# A helical minibinder against a DjlA N-terminal domain

The target is a co-chaperone DjlA N-terminal domain-containing protein from Cytophagales, and the binder has 79 residues. All structures and changes in binding described here are predicted, not measured.

Target sequence: MIQNTETPDLYIGLGSLIYALAKVDGNFQLDEMQTAKEILAKEPHGELALYALMLREEYDETVEEAYAFAMRRFSSQRDQFDKPTQKRFLDLLQRIANAHDDVSRKEQALIDRFRRDARRLRALPSGQPSRPTPVS

Starting design: SKREEIYEEAKKMSLEELKKLHEEARKAVEKLDLELYAIGQGKVKKPAMTPAEIRKRAGITYNLFSLVDKVIAEKLAAQ

Co-folded model of the target and the binder:
């Protein structure tokens, strides 16, 4: 079930992360943008992710600014940014990167970086309950 | 530019004011996204705005949210 683990704030972060992926090779990749649009159209809050992605392209933000913004969104919603959500987002990134002819070394490095940083967020002391109720 | 003007104005705000604005902007973006979704599902018969108008408004609101978020991060890093 994807309720509560798919808050709009997480998708705003996802869009910024996709932007970072699409930009990491130096130029924003238009064919990855089209693939990202198709994938995001099937997501519950895909429009928010798309807006975040498009806005960063409009303002030509750096890969590092976009990545930092994404991680701040995920950090602010750590309870919702659980392991299943992290795996789902990793899968989305991998699908976008794989839709192009080759996954570049920099794209793979970004995905690997995200995997590590997301895991570290789960490990941080928070004082928050370890488990919400199973439903609601 | 408008983006620079908003950024400079946000830098003048207190952290407390910025956190309030940050949450208000986040909620506004969420509301616009939910409206787009409802229209796409056929749940709104006579929408007040077209999907294109909603997307444009969401983009403007998201820009505000993103800039406020950046200023908050900068102020926290300076502490």
């Amino acid at each position: 079930m994807i309720q509560n683990t798919e808050t709009p704030d997480l998708y705003i972060g996802l869009g910024s992360l996709i932007y970072a992926l699409a930009k990491v090779d130096g130029n924003f990749q238009l064919d990855e943008m089209q693939t990202a649009k198709e994938i995001l159209a099937k997501e519950p809050h895909g429009e928010l992710a798309l807006y975040a992605l498009m806005l960063r392209e409009e303002y030509d933000e750096t890969v590092e600014e976009a990545y930092a913004f994404a991680m701040r969104r995920f950090s602010s919603q750590r309870d919702q940014f659980d392991k299943p959500t992290q795996k789902r987002f990793l899968d989305l990134l991998q699908r976008i990167a794989n839709a192009h002819d080759d996954v570049s070394r920099k794209e793979q490095a970004l995905i690997d970086r995200f995997r590590r940083d997301a895991r570290r967020l789960r490990a941080l002391p928070s004082g928050q309950p370890s488990r919400p109720t199973p439903v609601s | 530019s408008k983006r620079e003007e908003i950024y400079e104005e946000a830098k003048k705000m207190s952290l407390e004011e910025l956190k309030k604005l940050h949450e208000e902007a986040r909620k506004a973006v969420e509301k616009l996204d939910l409206e787009l979704y409802a229209i796409g599902q056929g749940k709104v018969k006579k929408p007040a705005m077209t999907p294109a108008e909603i997307r444009k408004r969401a983009g403007i609101t998201y820009n505000l949210f993103s800039l406020v978020d950046k200023v908050i991060a900068e102020k926290l890093a300076a502490q």

The starting design, which is the first working design, rests mainly on helices 2 and 3. Helix 2 runs past target P8, D9, H45 and L48. Helix 3 sets Y62 and F65 against a largely nonpolar surface around target I12, flanked by salt bridges from binder R55 and D69. Helix 1 contributes R3. Mutations always refer to the binder.

## 1. R26→H and D69→E

The binder bearing R26→H and D69→E is predicted to engage the target far less tightly than the working design does. R26 meets target D9, while D69 pairs with target R72 and R73. Shortening one side chain and lengthening the other may misalign these contacts, but no reliable pose emerges.

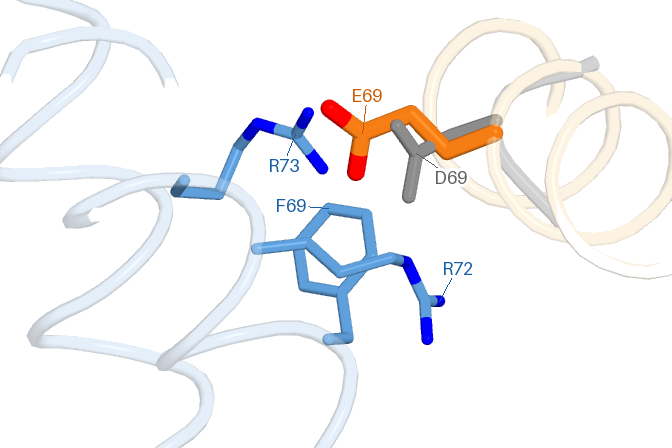
D69→E overlaid on the earlier pose, with the old side chain gray, the new one orange, and target F69, R72 and R73 blue. Here and below, any dashes link polar atoms that lie close in one sampled model; the discussion ignores those that don't recur across predictions.

## 2. R3→M

In the prediction, R3→M falls far short of the working design. The arginine lies against target Y59 and forms a salt bridge with target E61. Flexible, uncharged methionine presumably replaces neither interaction well, though its placement is uncertain.

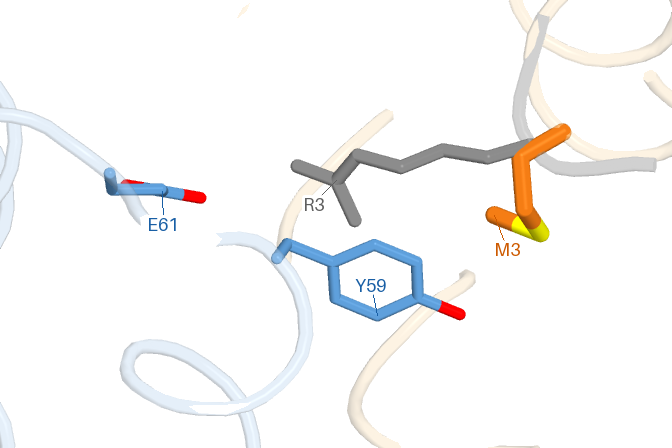
R3→M on the earlier pose, beside target Y59 and E61.

## 3. N63→G and D69→E

What N63→G and D69→E produce is much weaker predicted binding. Glycine removes the side chain that touches target L55 and may loosen helix 3. Glutamate appears in a second unsuccessful pair, which casts suspicion on it without isolating its effect.

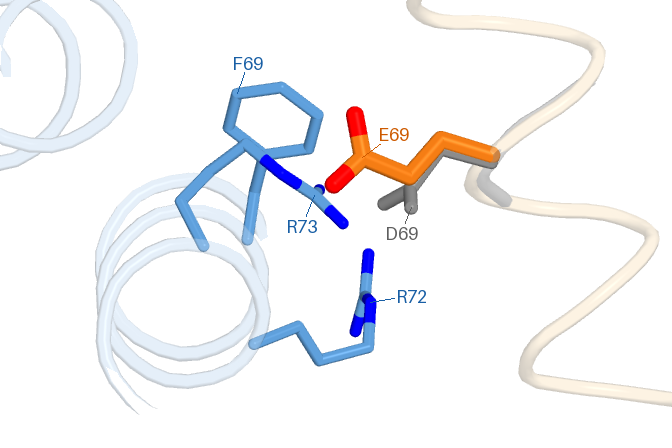
D69→E on the earlier pose, near target F69, R72 and R73.

## 4. R26→D

Within helix 2, R26→D greatly decreases the computed affinity. It puts a negative charge where arginine meets the acidic target D9. Repulsion is a reasonable inference, although there is no dependable model of the complex.

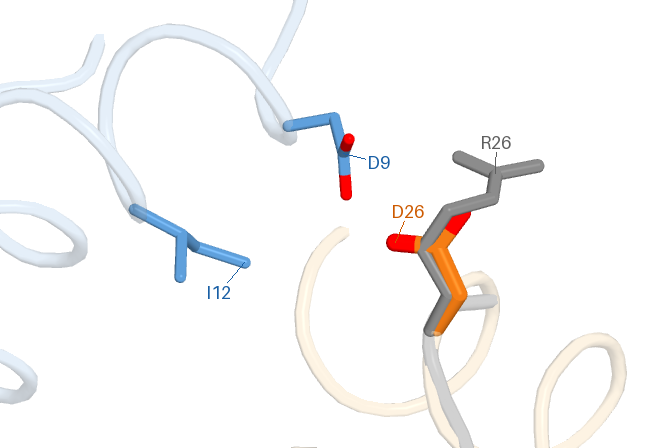
R26→D on the earlier pose, with target D9 and I12.

## 5. R55→A and Y62→A

With R55→A and Y62→A, the binder is expected to hold the target far less tightly. R55 pairs with target E47 and leans on target Y51, while Y62 covers target I12, A52 and L55. The alanines strip helix 3 of both charge and bulk, and either loss could be responsible.

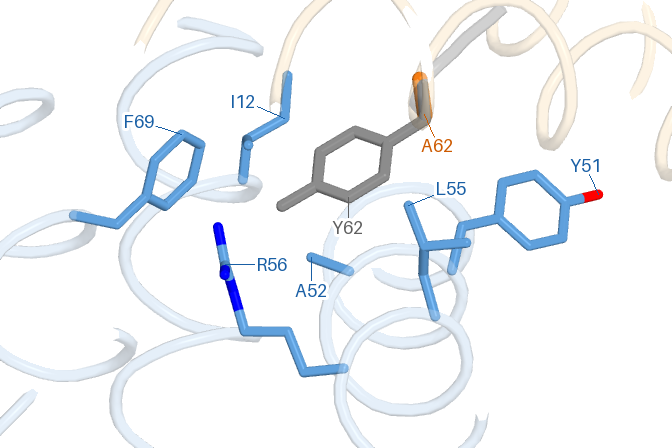
Y62→A on the earlier pose, facing target I12, A52 and L55.

## 6. Y62→F and K70→I

The pair Y62→F and K70→I is predicted to underperform the working design by a wide margin. Phenylalanine drops only a hydroxyl, and K70 merely grazes target E65. These contacts do not account for so large a loss.

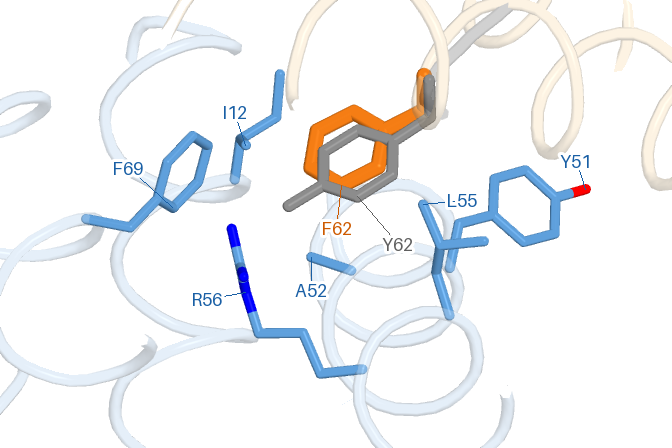
Y62→F on the earlier pose, among target I12, Y51, A52 and L55.

## 7. Y62→L

Y62→L produces much tighter predicted binding. Leucine keeps the contacts with target I12, A52 and L55 and adds target Y51, while binder S66 now reaches target F69. A compact, branched side chain probably fits this hydrophobic patch better than an aromatic ring, letting helix 3 settle. The mutation enters the working design.

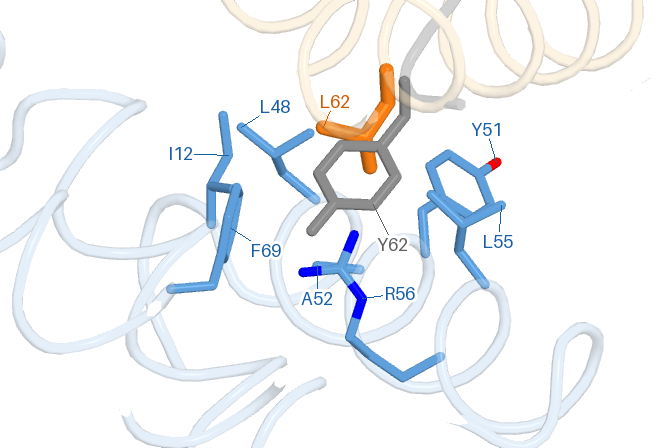
Y62→L among target I12, Y51, A52, L55 and F69.

## 8. R3→Y and F65→N

Together, R3→Y and F65→N sharply decrease the modelled affinity. Tyrosine cannot form the salt bridge to target E61, and asparagine removes the ring lying against target I12, F69 and R73. Lost nonpolar packing is a plausible cause, but the two effects are entangled.

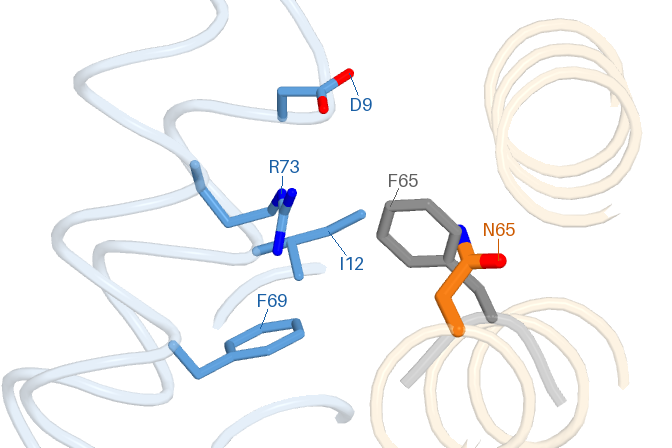
F65→N on the earlier pose, near target I12, F69 and R73.

## 9. R55→N

The binder bearing R55→N is predicted to engage the target far more weakly. In the working design, arginine makes a salt bridge with target E47 and a hydrogen bond with target Y51, and rests against both. Asparagine probably lacks the reach and charge for this double role.

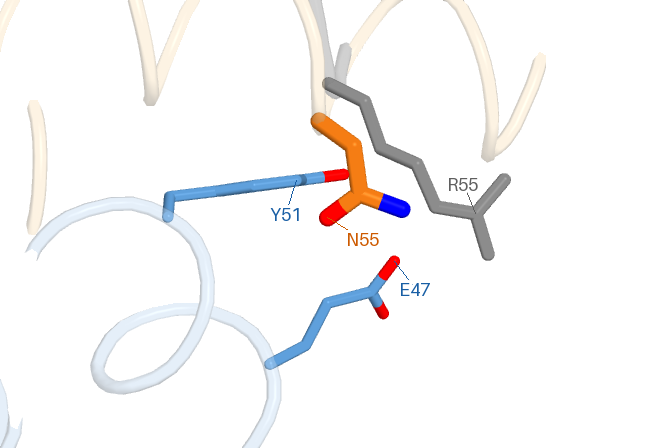
R55→N on the earlier pose, beside target E47 and Y51.

## 10. Y37→I and G59→P

The combination of Y37→I and G59→P outperforms the working design in the prediction. On helix 2, tyrosine touches target I2, P44 and H45, of which isoleucine keeps only H45. On helix 3, proline brushes target L55 where glycine has no lasting contact, and neighbouring A58 now meets target Y51. Proline may adjust the helix favorably, but neither mutation can be credited alone. Both are carried forward.

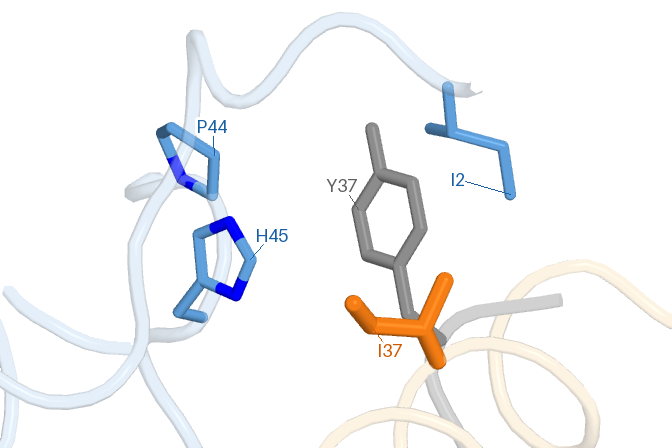
Y37→I beside target I2, P44 and H45.

## 11. L36→R and L62→Q

What L36→R and L62→Q produce is far weaker computed binding. L36 lies against target E47, and L62 against target I12, Y51 and A52. Burying a polar amide in that patch is likely to be costly, although the arginine may share the blame.

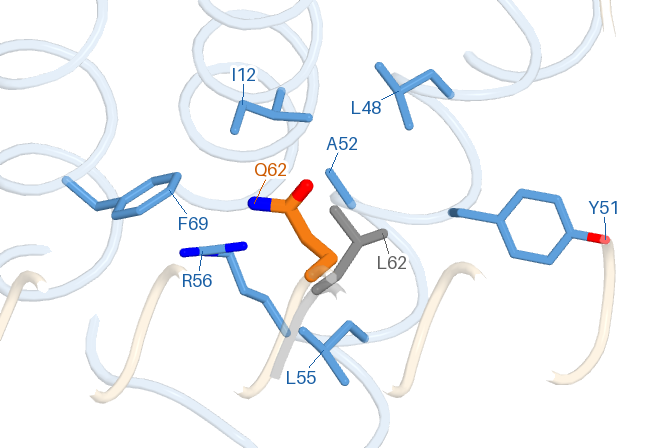
L62→Q on the earlier pose, facing target I12, Y51 and A52.

## 12. I54→K

Within helix 3, I54→K leaves the predicted affinity about the same. Isoleucine has no consistent partner, whereas lysine pairs with target E47 and touches target Y51. An exposed salt bridge may only repay the cost of displacing water. The mutation is not kept.

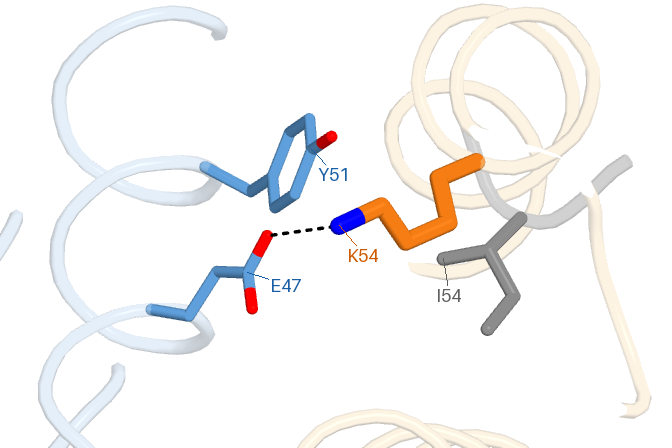
I54→K with target E47 and Y51.

## 13. R3→Y and F65→D

Carrying R3→Y and F65→D, the binder is expected to grip far less tightly than the working design. It again gives up the charge facing target E61 and the ring against target F69 and R73. Any attraction between aspartate and target R73 appears insufficient to compensate.

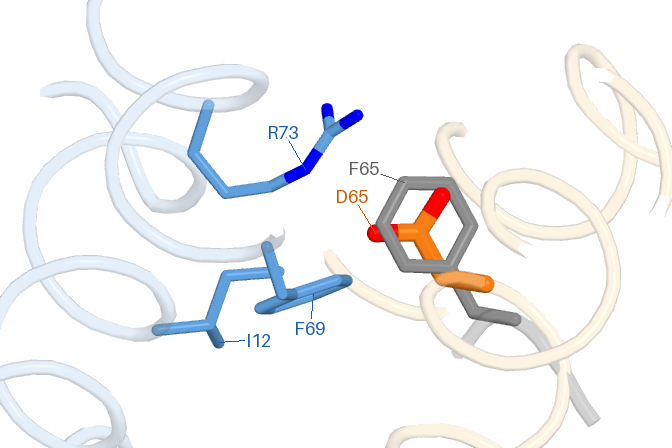
F65→D on the earlier pose, with target I12, F69 and R73.

## 14. L62→R and D69→Y

The design with L62→R and D69→Y ranks far below the working design in predicted binding. One mutation brings charge into the patch around target I12 and A52, and the other removes the acid paired with target R72 and R73. Either mismatch might suffice.

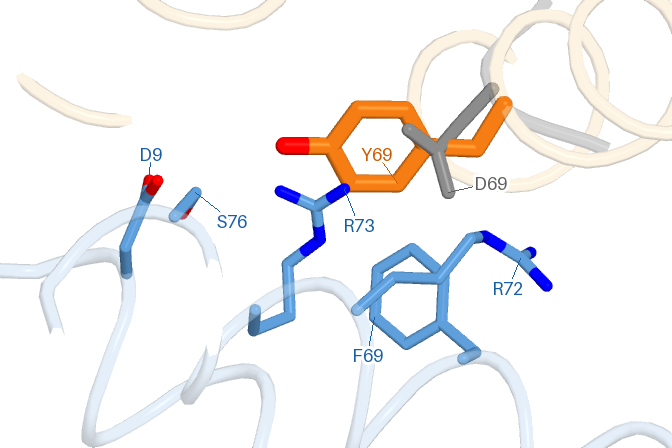
D69→Y on the earlier pose, beside target F69, R72 and R73.

## 15. R3→F and D33→S

R3→F and D33→S produce essentially unaltered predicted binding. Phenylalanine retains target Y59 without the salt bridge to target E61, so that bridge seems dispensable here. Serine keeps the hydrogen bond to target H45 but loses target L48. Elsewhere, binder L34 gains contact with target H45, and binder K70 loses its salt bridge to target E65. Neither mutation is retained.

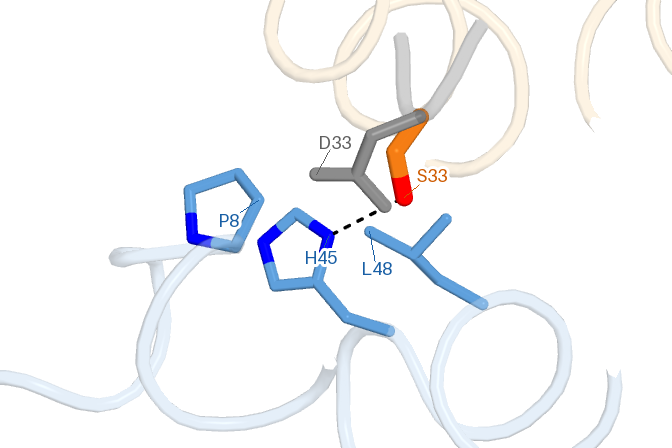
D33→S near target P8, H45 and L48.

## 16. P59→V and K70→N

The changes P59→V and K70→N scarcely alter the computed affinity. Valine trades a glancing contact with target L55 for packing against target Y51. Asparagine exchanges the salt bridge to target E65 for a hydrogen bond to target R72. These trades may balance, and the working design stands.

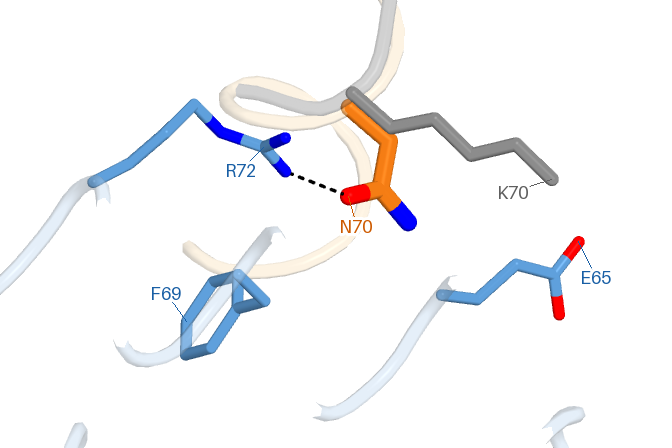
K70→N among target E65, F69 and R72.

## 17. R26→K and A73→L

The binder bearing R26→K and A73→L is predicted to engage the target much less tightly. R26 now only skims target D9, and lysine preserves its charge. A73 sits against target R72, where leucine might be too bulky, but without a trustworthy pose the cause remains open.

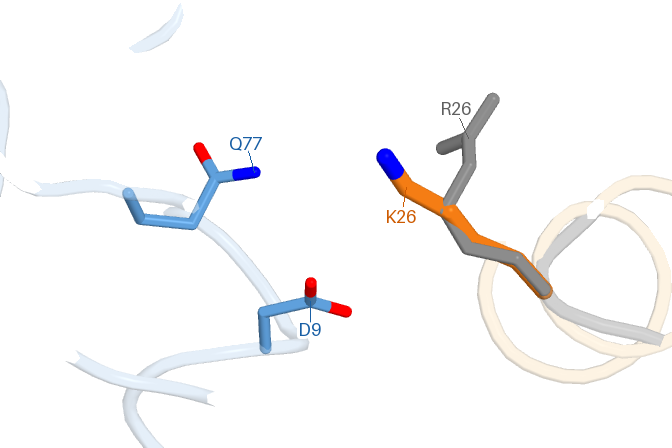
R26→K on the earlier pose, with target D9 and Q77.

## 18. A58→I and N63→M

The pair A58→I and N63→M is predicted to outperform the working design. Isoleucine offers target Y51 a larger nonpolar surface than alanine does. Methionine keeps the contact with target L55 and extends to target Y59. Broader hydrophobic packing along helix 3 is the likely benefit, and both mutations are adopted.

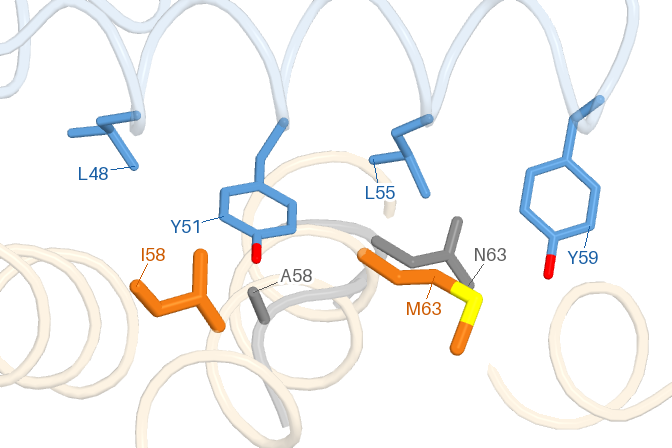
A58→I and N63→M alongside target L48, Y51, L55 and Y59.

## 19. T50→S and M63→N

What T50→S and M63→N produce is roughly unchanged predicted binding. Loop position 50 makes no persistent contact with either side chain. Asparagine at 63 still touches target L55 but loses target Y59. This hints that I58 supplies much of the preceding gain, provided the loop mutation is neutral. The working design is unchanged.

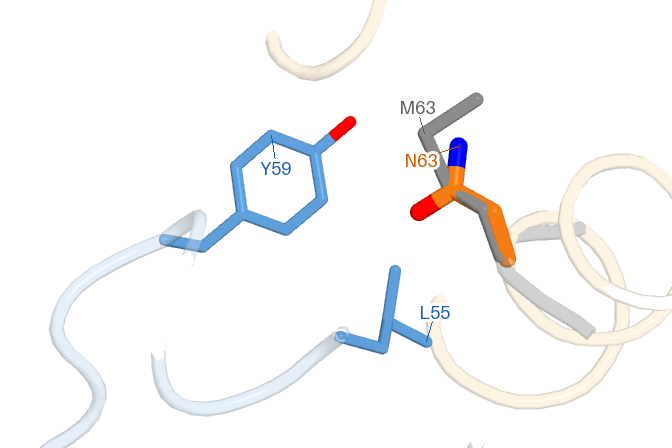
M63→N beside target L55 and Y59.

## What the target asks of a binder

Design 18 is the best overall, with far better predicted binding than the start. It carries Y37→I, A58→I, G59→P, Y62→L and N63→M.

Final sequence: SKREEIYEEAKKMSLEELKKLHEEARKAVEKLDLELIAIGQGKVKKPAMTPAEIRKRIPITLMLFSLVDKVIAEKLAAQ

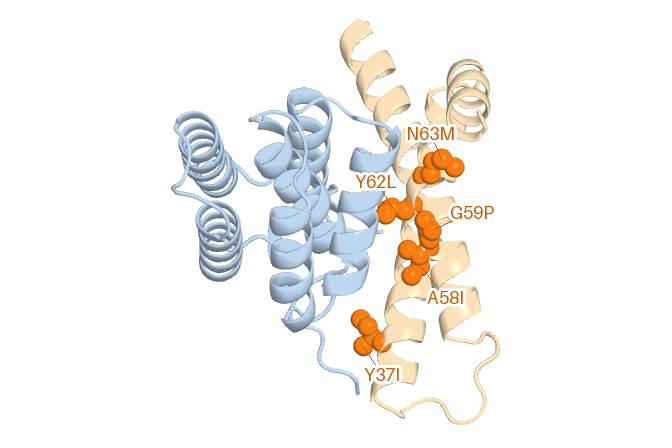
The final complex, with the target pale blue, the binder pale orange, and side chains that differ from the start as orange spheres.

The predictions favor a nonpolar centre on binder helix 3. Leucine at 62, against target I12, Y51, A52 and L55, has the clearest support. Beside it, they favor isoleucine at 58 against target Y51 and phenylalanine at 65 against target F69, though that evidence comes from paired mutations.

Around this centre they favor complementary charges: binder R55 opposite target E47, binder R26 near target D9 and, less certainly, binder D69 against target R72 and R73. Binder position 3 suits arginine, or phenylalanine in the one pairing tried, next to target Y59. Binder positions 33, 54, 59, 63 and 70 allow some variation.

The predictions disfavor methionine at 3, aspartate at 26 and asparagine at 55, and every design with a polar replacement for L62 or F65 fares poorly. They reward a well-fitted hydrophobic centre with its flanking charges intact, while an extra salt bridge at the edge brings no evident gain.